# Side-chain swaps in an antibody Fv against a MerR family regulator

The target was a MerR family transcriptional regulator from Clostridia, possibly a single domain of it.

Target sequence: MSVKNCPICGRIFEDGGVNEVCASCFIENENEIRKVKDYLYENPNNSIAEVSEATGISIRKLKRFLQNERLVSVEK

Starting Fv: VH: QVQLQESGPGLVKPSETLSLTCTVSGGSGAINNNFWGWIRQPPGKGLEWIGSIYYTGYPFYNPSLKSRVTISVDTSKNQFSLKMNSMTAADTAVYYCARSGTYYDDDTGNYHTDYFDYWGQGTLVTVSS VL: QSALTQPPSVSGAPGQRVAISCTGSSANIGAGNPVHWYQQLPRTAPKLLIYGNSRRPSGVPDRFSGSQSGTSASLVITGLQPEDEADYFCQSFDKSNDYFVFGTGTKVTVL

Modelled complex:
């Protein structure tokens, strides 16, 4: 079994090489993504700064969600 | 509505592997966008979480069982499964599959997915020679 | 692993109030993780009774209520009915160990 630090919260967790983050942070990220998707459904074409202010989710996290293709792109 | 049904053998020999499948019904793609869990209950005793899996295949396990447990999901069949190696008499229990619910907490503005809103009927697994 | 602590049993006459405690730690309930409750009638699967500390799913009567404070939670049944005779389990998340933790269970007896 491999043991590593969660890159988000720093806690040590056991992962067999599949999980990139601890369970707590994975669950929290999925819920934050749901919150952002709900906001964007009602408020399309908002800037990342507007989304951050409205949801309370940091710009850094939002950029990571975009980079991982978890959010709908506003560019065409 | 969402319905869950466990299937698999009710009798397992000591040292062998338990293999259970949970079939999720209640509409096309019923397994999508959810966490799915396995929980067990020895006869007359309490509930123990075994592990869960997100529909994309990202698993989480009870640390005390992790060395012998594998959970997997097949979204095309609306199924997720449990394999538990090296079964002993202490593993005799009713095994439940369950869906993790999600709710919005308007006080904090956050979603939570840390409870089980739908359960299968359970299947008794006896470990005996 | 440690479980959330519940009394093994409580009892009451029909119409009375009973309360079930659920005691955790700073790693679970005390970390702000919500507490959920399940009712298990004899020879059946558990059923969600309360989620998010105090929320009732559709179909659960308002005589069931939940609350949370500090490292503990409570389920209260008012107007106790014979059909409330069951086992009750609390459940939360343990942040220190990243797992879902159930309570030890409480048998409610209706006298």
């Amino acid at each position: 079994m491999s043991v590593k630090n969660c890159p988000i919260c720093g806690r040590i967790f056991e992962d067999g090489g599949v999980n990139e983050v601890c369970a707590s942070c994975f669950i929290e990220n999925e819920n934050e993504i749901r919150k952002v998707k709900d906001y964007l459904y009602e408020n399309p074409n908002n800037s990342i700064a507007e989304v951050s202010e409205a949801t309370g989710i940091s710009i850094r996290k939002l950029k990571r969600f975009l980079q991982n293709e978890r959010l709908v792109s506003v560019e065409k | 509505q969402v319905q869950l049904q466990e299937s698999g053998p009710g009798l397992v020999k000591p040292s062998e592997t338990l293999s259970l499948t949970c079939t999720v019904s209640g509409g096309s793609g019923a397994i999508n966008n959810n966490f799915w869990g396995w929980i067990r209950q020895p006869p007359g005793k309490g509930l123990e979480w075994i592990g869960s899996i997100y529909y994309t295949g990202y698993p989480f396990y009870n640390p005390s069982l992790k060395s012998r447990v594998t959970i997997s999901v097949d979204t095309s069949k609306n199924q997720f499964s449990l394999k538990m190696n090296s079964m002993t008499a202490a593993d005799t229990a009713v095994y439940y599959c369950a869906r993790s619910g999600t709710y919005y907490d308007d006080d904090t503005g956050n979603y939570h997915t840390d409870y089980f809103d739908y359960w299968g009927q359970g299947t008794l697994v006896t470990v005996s020679s | 692993q440690s479980a959330l602590t519940q009394p093994p049993s409580v009892s009451g006459a029909p119409g009375q109030r009973v309360a079930i405690s659920c005691t955790g730690s700073s790693a679970n309930i005390g970390a702000g993780n919500p507490v959920h409750w399940y009712q298990q009638l004899p020879r059946t699967a558990p059923k969600l009774l309360i989620y998010g500390n105090s929320r009732r799913p559709s179909g659960v009567p308002d005589r069931f209520s939940g609350s949370q404070s500090g490292t503990s939670a409570s389920l209260v049944i008012t107007g106790l009915q014979p059909e409330d005779e069951a086992d009750y389990f609390c459940q939360s998340f343990d942040k220190s160990n990243d797992y879902f933790v159930f309570g030890t269970g409480t048998k409610v007896t209706v006298l």

All structures and rankings here came from computation, so they describe predicted interfaces and not measured affinities.

## The heavy-chain loops

The first variant changed H:tyrosine 58 to lysine and ranked lower than the start (H: and L: mark the antibody's heavy and light chains, each numbered sequentially). In CDR-H2, the tyrosine had rested against target Asn19 and Phe26 and hydrogen-bonded to the backbone of Glu20 and Val21. The variant could not be placed reliably, perhaps because a flexible lysine cannot replace a flat ring with a well-positioned hydroxyl.

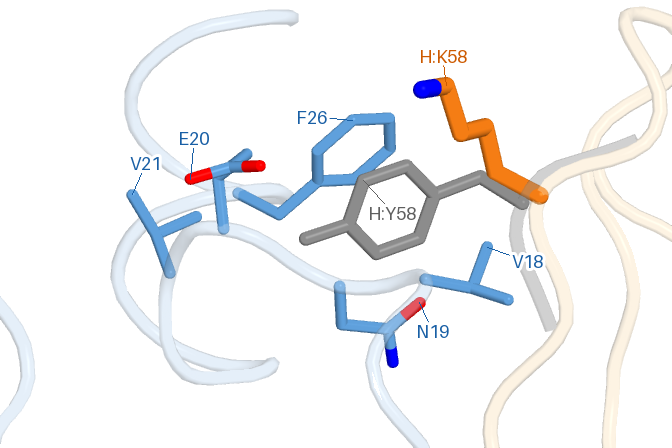
H:Tyr58 to lysine, overlaid on the earlier pose, with the old side chain gray, the new one orange and target residues including Asn19, Glu20, Val21 and Phe26 blue. Throughout, dashed lines are the polar contacts of just the one model drawn; the text counts only contacts that most of the models share.

Swapping H:tyrosine 104 to arginine was predicted to strengthen binding. This CDR-H3 tyrosine had no consistent partner, whereas arginine formed a salt bridge with target Asp38, the likely source of the gain. Nearby, a backbone hydrogen bond to target Lys35 passed from H:Gly109 to H:Thr108. This variant became the working design.

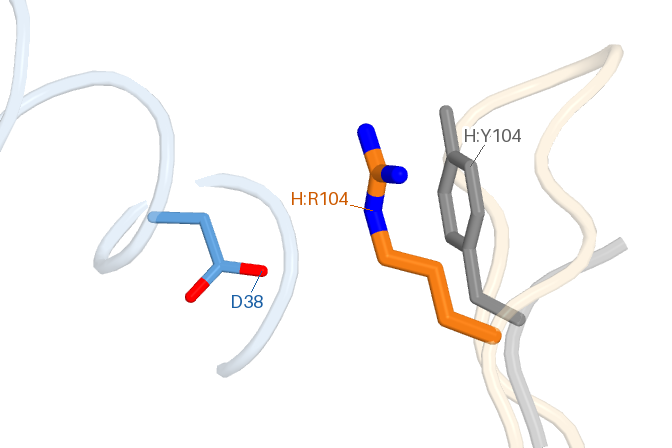
H:Tyr104 to arginine, with target Asp38.

With H:threonine 113 changed to leucine, the design ranked far lower. The CDR-H3 threonine had hydrogen-bonded to target Asn31, which a leucine side chain cannot do. The variant's binding geometry was uncertain, and threonine stayed.

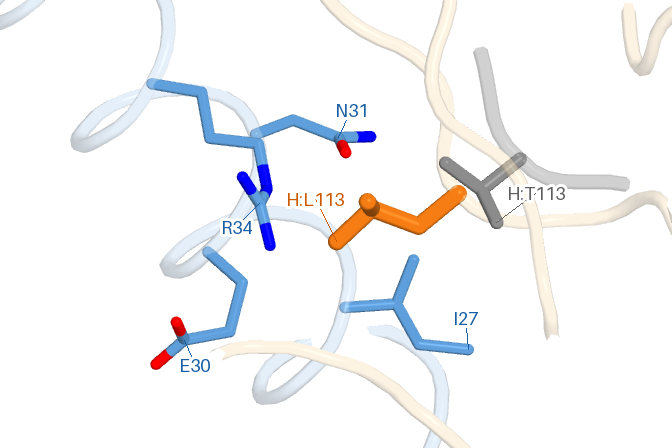
H:Thr113 to leucine, with target Ile27, Glu30, Asn31 and Arg34.

The next variant combined H:tyrosine 54 to arginine, H:tyrosine 58 to isoleucine and H:threonine 113 to leucine, and it ranked far below the working design. H:Tyr54, in CDR-H2, had lain against target Phe26 and Glu30 and hydrogen-bonded to the latter. Its ring was removed along with the groups that bonded to the target's Val21 backbone and Asn31, and no dependable model emerged. Since the leucine alone had been very costly, the effects of the other swaps could not be separated.

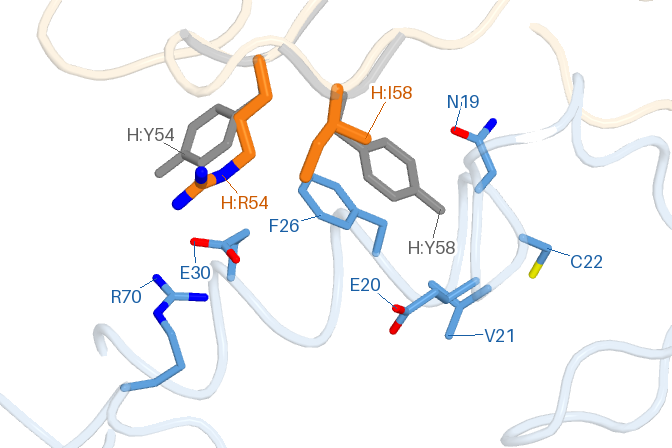
H:Tyr54 to arginine and H:Tyr58 to isoleucine, overlaid on the earlier pose, with target residues including Asn19, Val21, Phe26 and Glu30.

Changing H:asparagine 110 to aspartate left the ranking about level, and the swap was not kept. In CDR-H3, a hydrogen bond to target Lys35 became a salt bridge. The charges matched, but pairing them costs favorable contact with water, which may have offset the benefit.

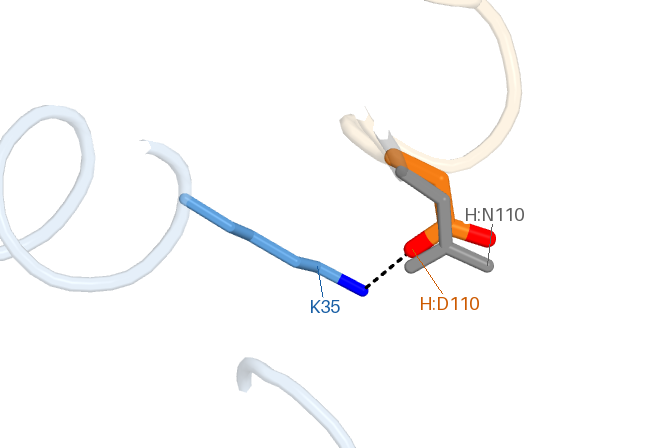
H:Asn110 to aspartate, with target Lys35.

Taking H:tyrosine 111 to arginine was predicted to weaken binding greatly. This CDR-H3 tyrosine had stretched along the target helix over Asn31, Arg34, Lys35 and Asp38, hydrogen-bonding to Asp38 and, through its backbone, to Asn31. The variant had no trustworthy placement. Arginine might have paired with Asp38, but it would also have sacrificed the ring and brought positive charge beside target Arg34 and Lys35.

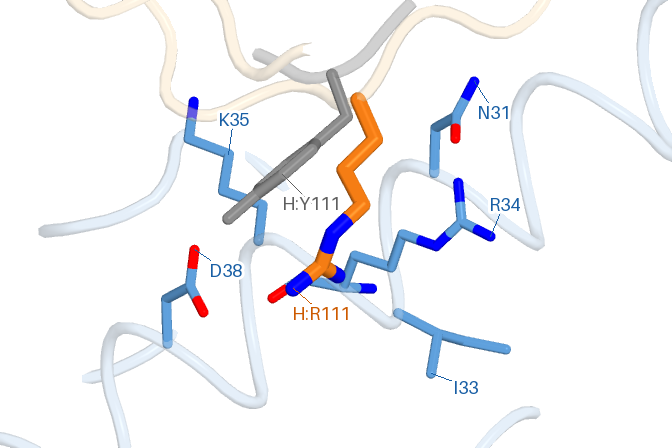
H:Tyr111 to arginine, overlaid on the earlier pose, with target Asn31, Arg34, Lys35 and Asp38.

## CDR-L3 and the surrounding loops

A swap of L:phenylalanine 100 to asparagine ranked lower. The CDR-L3 ring had only grazed target Ile27, and the variant's orientation was unclear. So light a contact hardly explained the loss, though the ring may have supported neighboring loops.

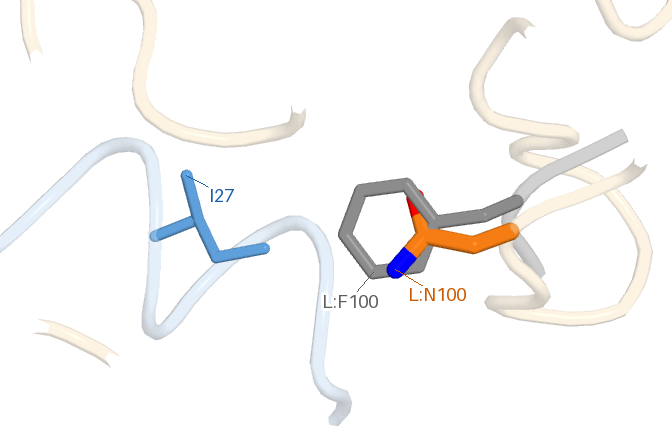
L:Phe100 to asparagine, with target Ile27.

Together, H:phenylalanine 60 to glutamine, H:arginine 104 to serine and L:serine 96 to asparagine ranked much lower. H:Phe60 in CDR-H2 had covered target Ala23 and Ile27, H:Arg104 had paired with Asp38, and L:Ser96 in CDR-L3 had made a backbone hydrogen bond to Arg11. No reliable arrangement was found. Losing both a hydrophobic contact and a salt bridge was a plausible cause, but no one swap could be blamed.

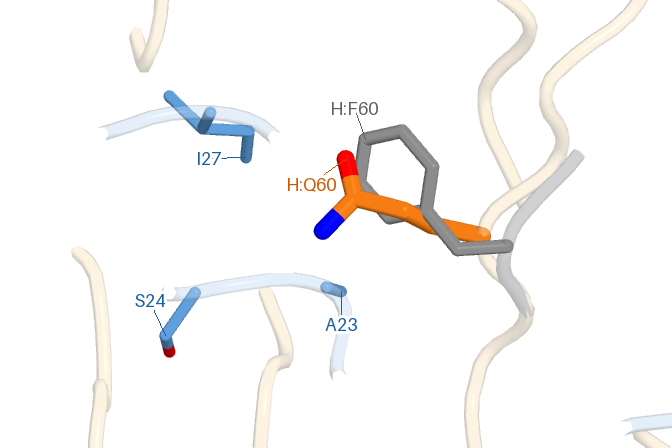
H:Phe60 to glutamine, overlaid on the earlier pose, with target Ala23, Ser24 and Ile27.

A variant carrying H:asparagine 33 to aspartate, H:asparagine 110 to aspartate and L:proline 34 to glycine ranked higher and became the working design. In CDR-H1, residue 33 went from brushing target Arg34 to making a backbone hydrogen bond with it. H:Asp110 again turned the hydrogen bond to target Lys35 into a salt bridge, while L:34 in CDR-L1 had no lasting target contact before or after. Extra negative charge may have suited this basic patch. However, H:Asp110 alone had been neutral, and the other swaps were not isolated, so the credit belonged to the set.

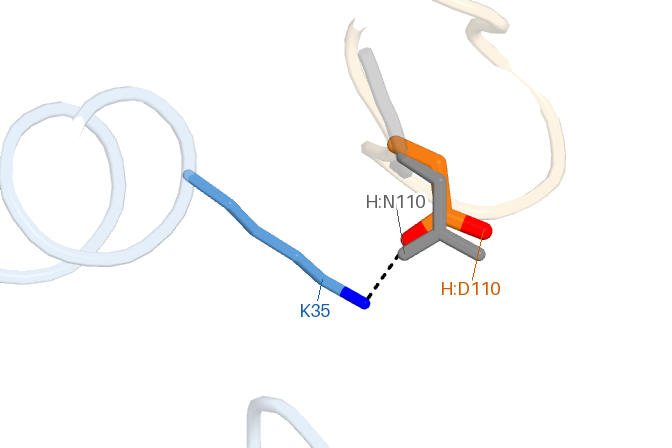
H:Asn110 to aspartate, with target Lys35.

## Contacts along the target helix

On this background, H:threonine 113 to leucine ranked far lower. This time leucine could be seen lying against target Ile27 and Asn31, without threonine's hydrogen bond. H:Tyr58 gained contact with target Ala23 and bonds to the Cys22 and Ala23 backbone, while H:Phe60 left target Phe26 and L:Phe93 left Ser24. Both single-swap results suggested that extra hydrophobic bulk was a poor trade for a small polar partner to Asn31.

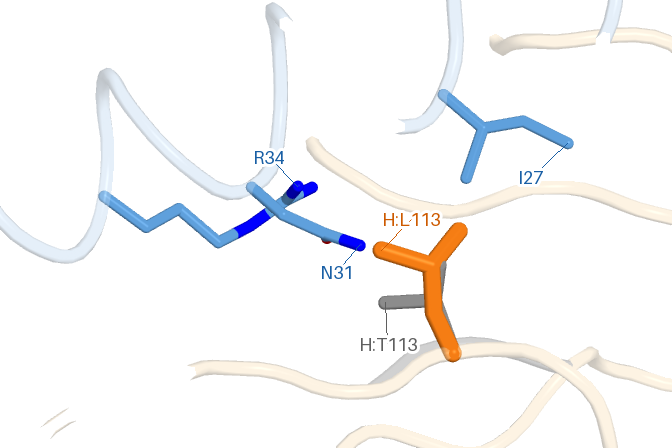
H:Thr113 to leucine, with target Ile27, Asn31 and Arg34.

Combining H:phenylalanine 35 to valine, H:tyrosine 58 to leucine and H:glycine 109 to tryptophan was predicted to weaken binding sharply. H:Phe35 in CDR-H1 had sat against target Phe26, Ile27 and Glu30, and H:Tyr58 had supplied its ring and its bonds to the target backbone. H:Gly109 in CDR-H3 had only skimmed target Lys35. With no credible model of the complex, either lost ring or the bulky tryptophan could have been responsible.

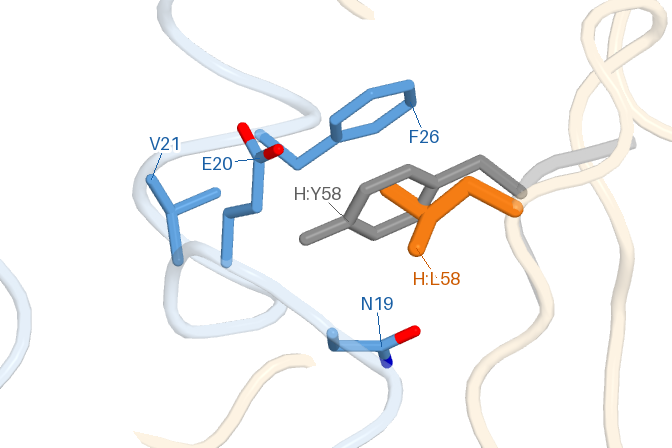
H:Tyr58 to leucine, overlaid on the earlier pose, with target Asn19, Glu20, Val21 and Phe26.

The variant with H:phenylalanine 60 to aspartate also ranked far lower. The ring had met target Ala23 and Phe26, nonpolar residues that offer a carboxylate nothing in return for shedding water. That mismatch probably mattered, although the variant's position on the target remained unresolved.

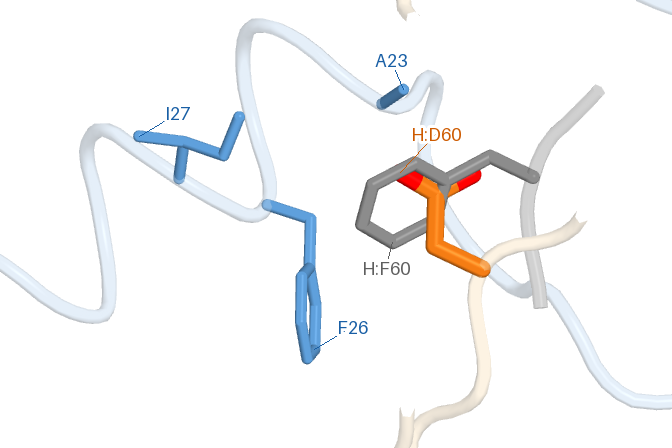
H:Phe60 to aspartate, with target Ala23, Phe26 and Ile27.

Changing L:phenylalanine 93 to leucine lowered the ranking. The CDR-L3 ring had touched target Ser24 and Ile27, but leucine held no stable contact. L:Lys95 lost its backbone hydrogen bond to target Arg11, L:Asp98 lost its salt bridge to the same residue, and H:Phe60 came away from Phe26. H:Thr102 did gain contact with target Arg34. Hydrophobicity alone seemed insufficient here, and the ring may have helped seat the loop.

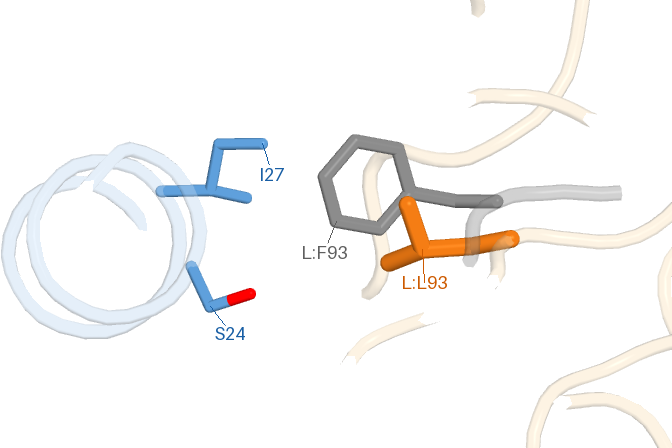
L:Phe93 to leucine, with target Ser24 and Ile27.

## Backbone contacts in CDR-H1 and CDR-H2

Swapping H:aspartate 33 to tyrosine was predicted to weaken binding. The backbone hydrogen bond to target Arg34 survived, and H:Thr113 gained a bond to that arginine, so the contacts did not account for the drop. Losing a negative charge near Arg34 was one possible reason. Aspartate was retained.

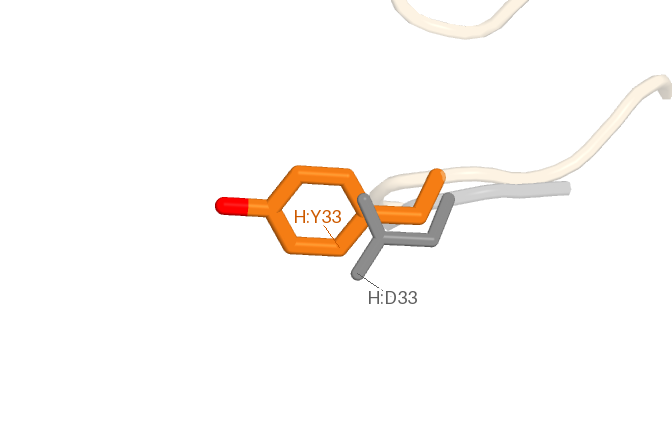
H:Asp33 to tyrosine, with no target residue close enough to be drawn.

With H:proline 59 changed to serine, the design ranked higher, and the swap was kept. Both residues made the same backbone hydrogen bond from CDR-H2 to target Asn19. Next door, H:Tyr58 gained contact with target Ala23 and bonds to the Cys22 and Ala23 backbone, while H:Phe60 lost Phe26 and L:Phe93 lost Ser24. Removing proline's constraint may have let the loop settle. The same shifts had accompanied H:Leu113, however, so they could not by themselves explain the gain.

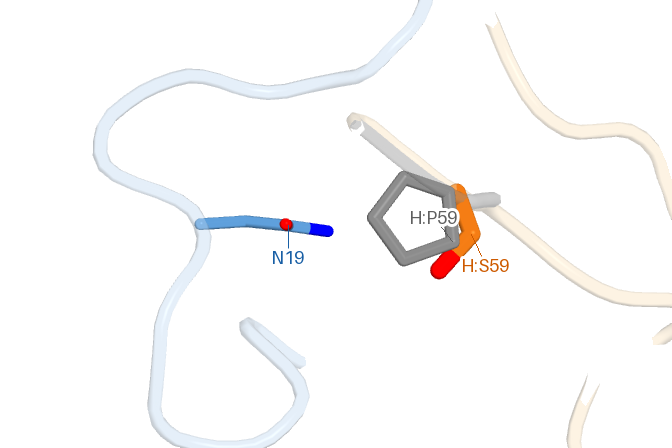
H:Pro59 to serine, with target Asn19.

## What this target wants from a binder

That last variant was the best overall, carrying H:Asp33, H:Ser59, H:Arg104, H:Asp110 and L:Gly34. It ranked far above the start, although confidence in its predicted interface was only moderate.

Final Fv: VH: QVQLQESGPGLVKPSETLSLTCTVSGGSGAINDNFWGWIRQPPGKGLEWIGSIYYTGYSFYNPSLKSRVTISVDTSKNQFSLKMNSMTAADTAVYYCARSGTYRDDDTGDYHTDYFDYWGQGTLVTVSS VL: QSALTQPPSVSGAPGQRVAISCTGSSANIGAGNGVHWYQQLPRTAPKLLIYGNSRRPSGVPDRFSGSQSGTSASLVITGLQPEDEADYFCQSFDKSNDYFVFGTGTKVTVL

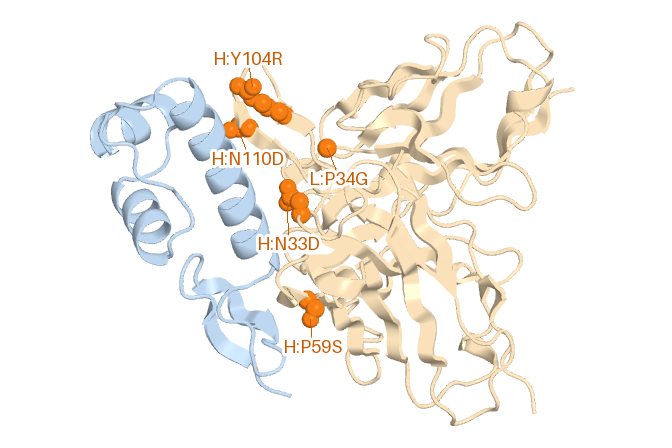
The final complex, with the target pale blue, the binder pale orange and side chains that differ from the start as orange spheres.

The predictions favored an aromatic center over target Ala23, Phe26 and Ile27, supplied by H:Phe35, H:Tyr54, H:Tyr58, H:Phe60 and L:Phe93, with H:Tyr111 farther along the helix. Single swaps supported the rings at H:58, H:60, H:111, L:93 and the more peripheral L:100, whereas H:35 and H:54 were changed only in combinations.

Around that center, they favored matched polar partners: a small hydrogen-bonding side chain at H:113 for target Asn31, and arginine at H:104 for Asp38. In the final model, H:Asp33 and H:Asp110 formed salt bridges with target Arg34 and Lys35, though the latter swap had added nothing clear alone. L:Asp98 paired with target Arg11, and serine was preferred to proline at H:59.

The changes to avoid, on these predictions, were replacing a contacting ring with a charged or smaller side chain and trading the hydrogen bond to target Asn31 for hydrophobic bulk.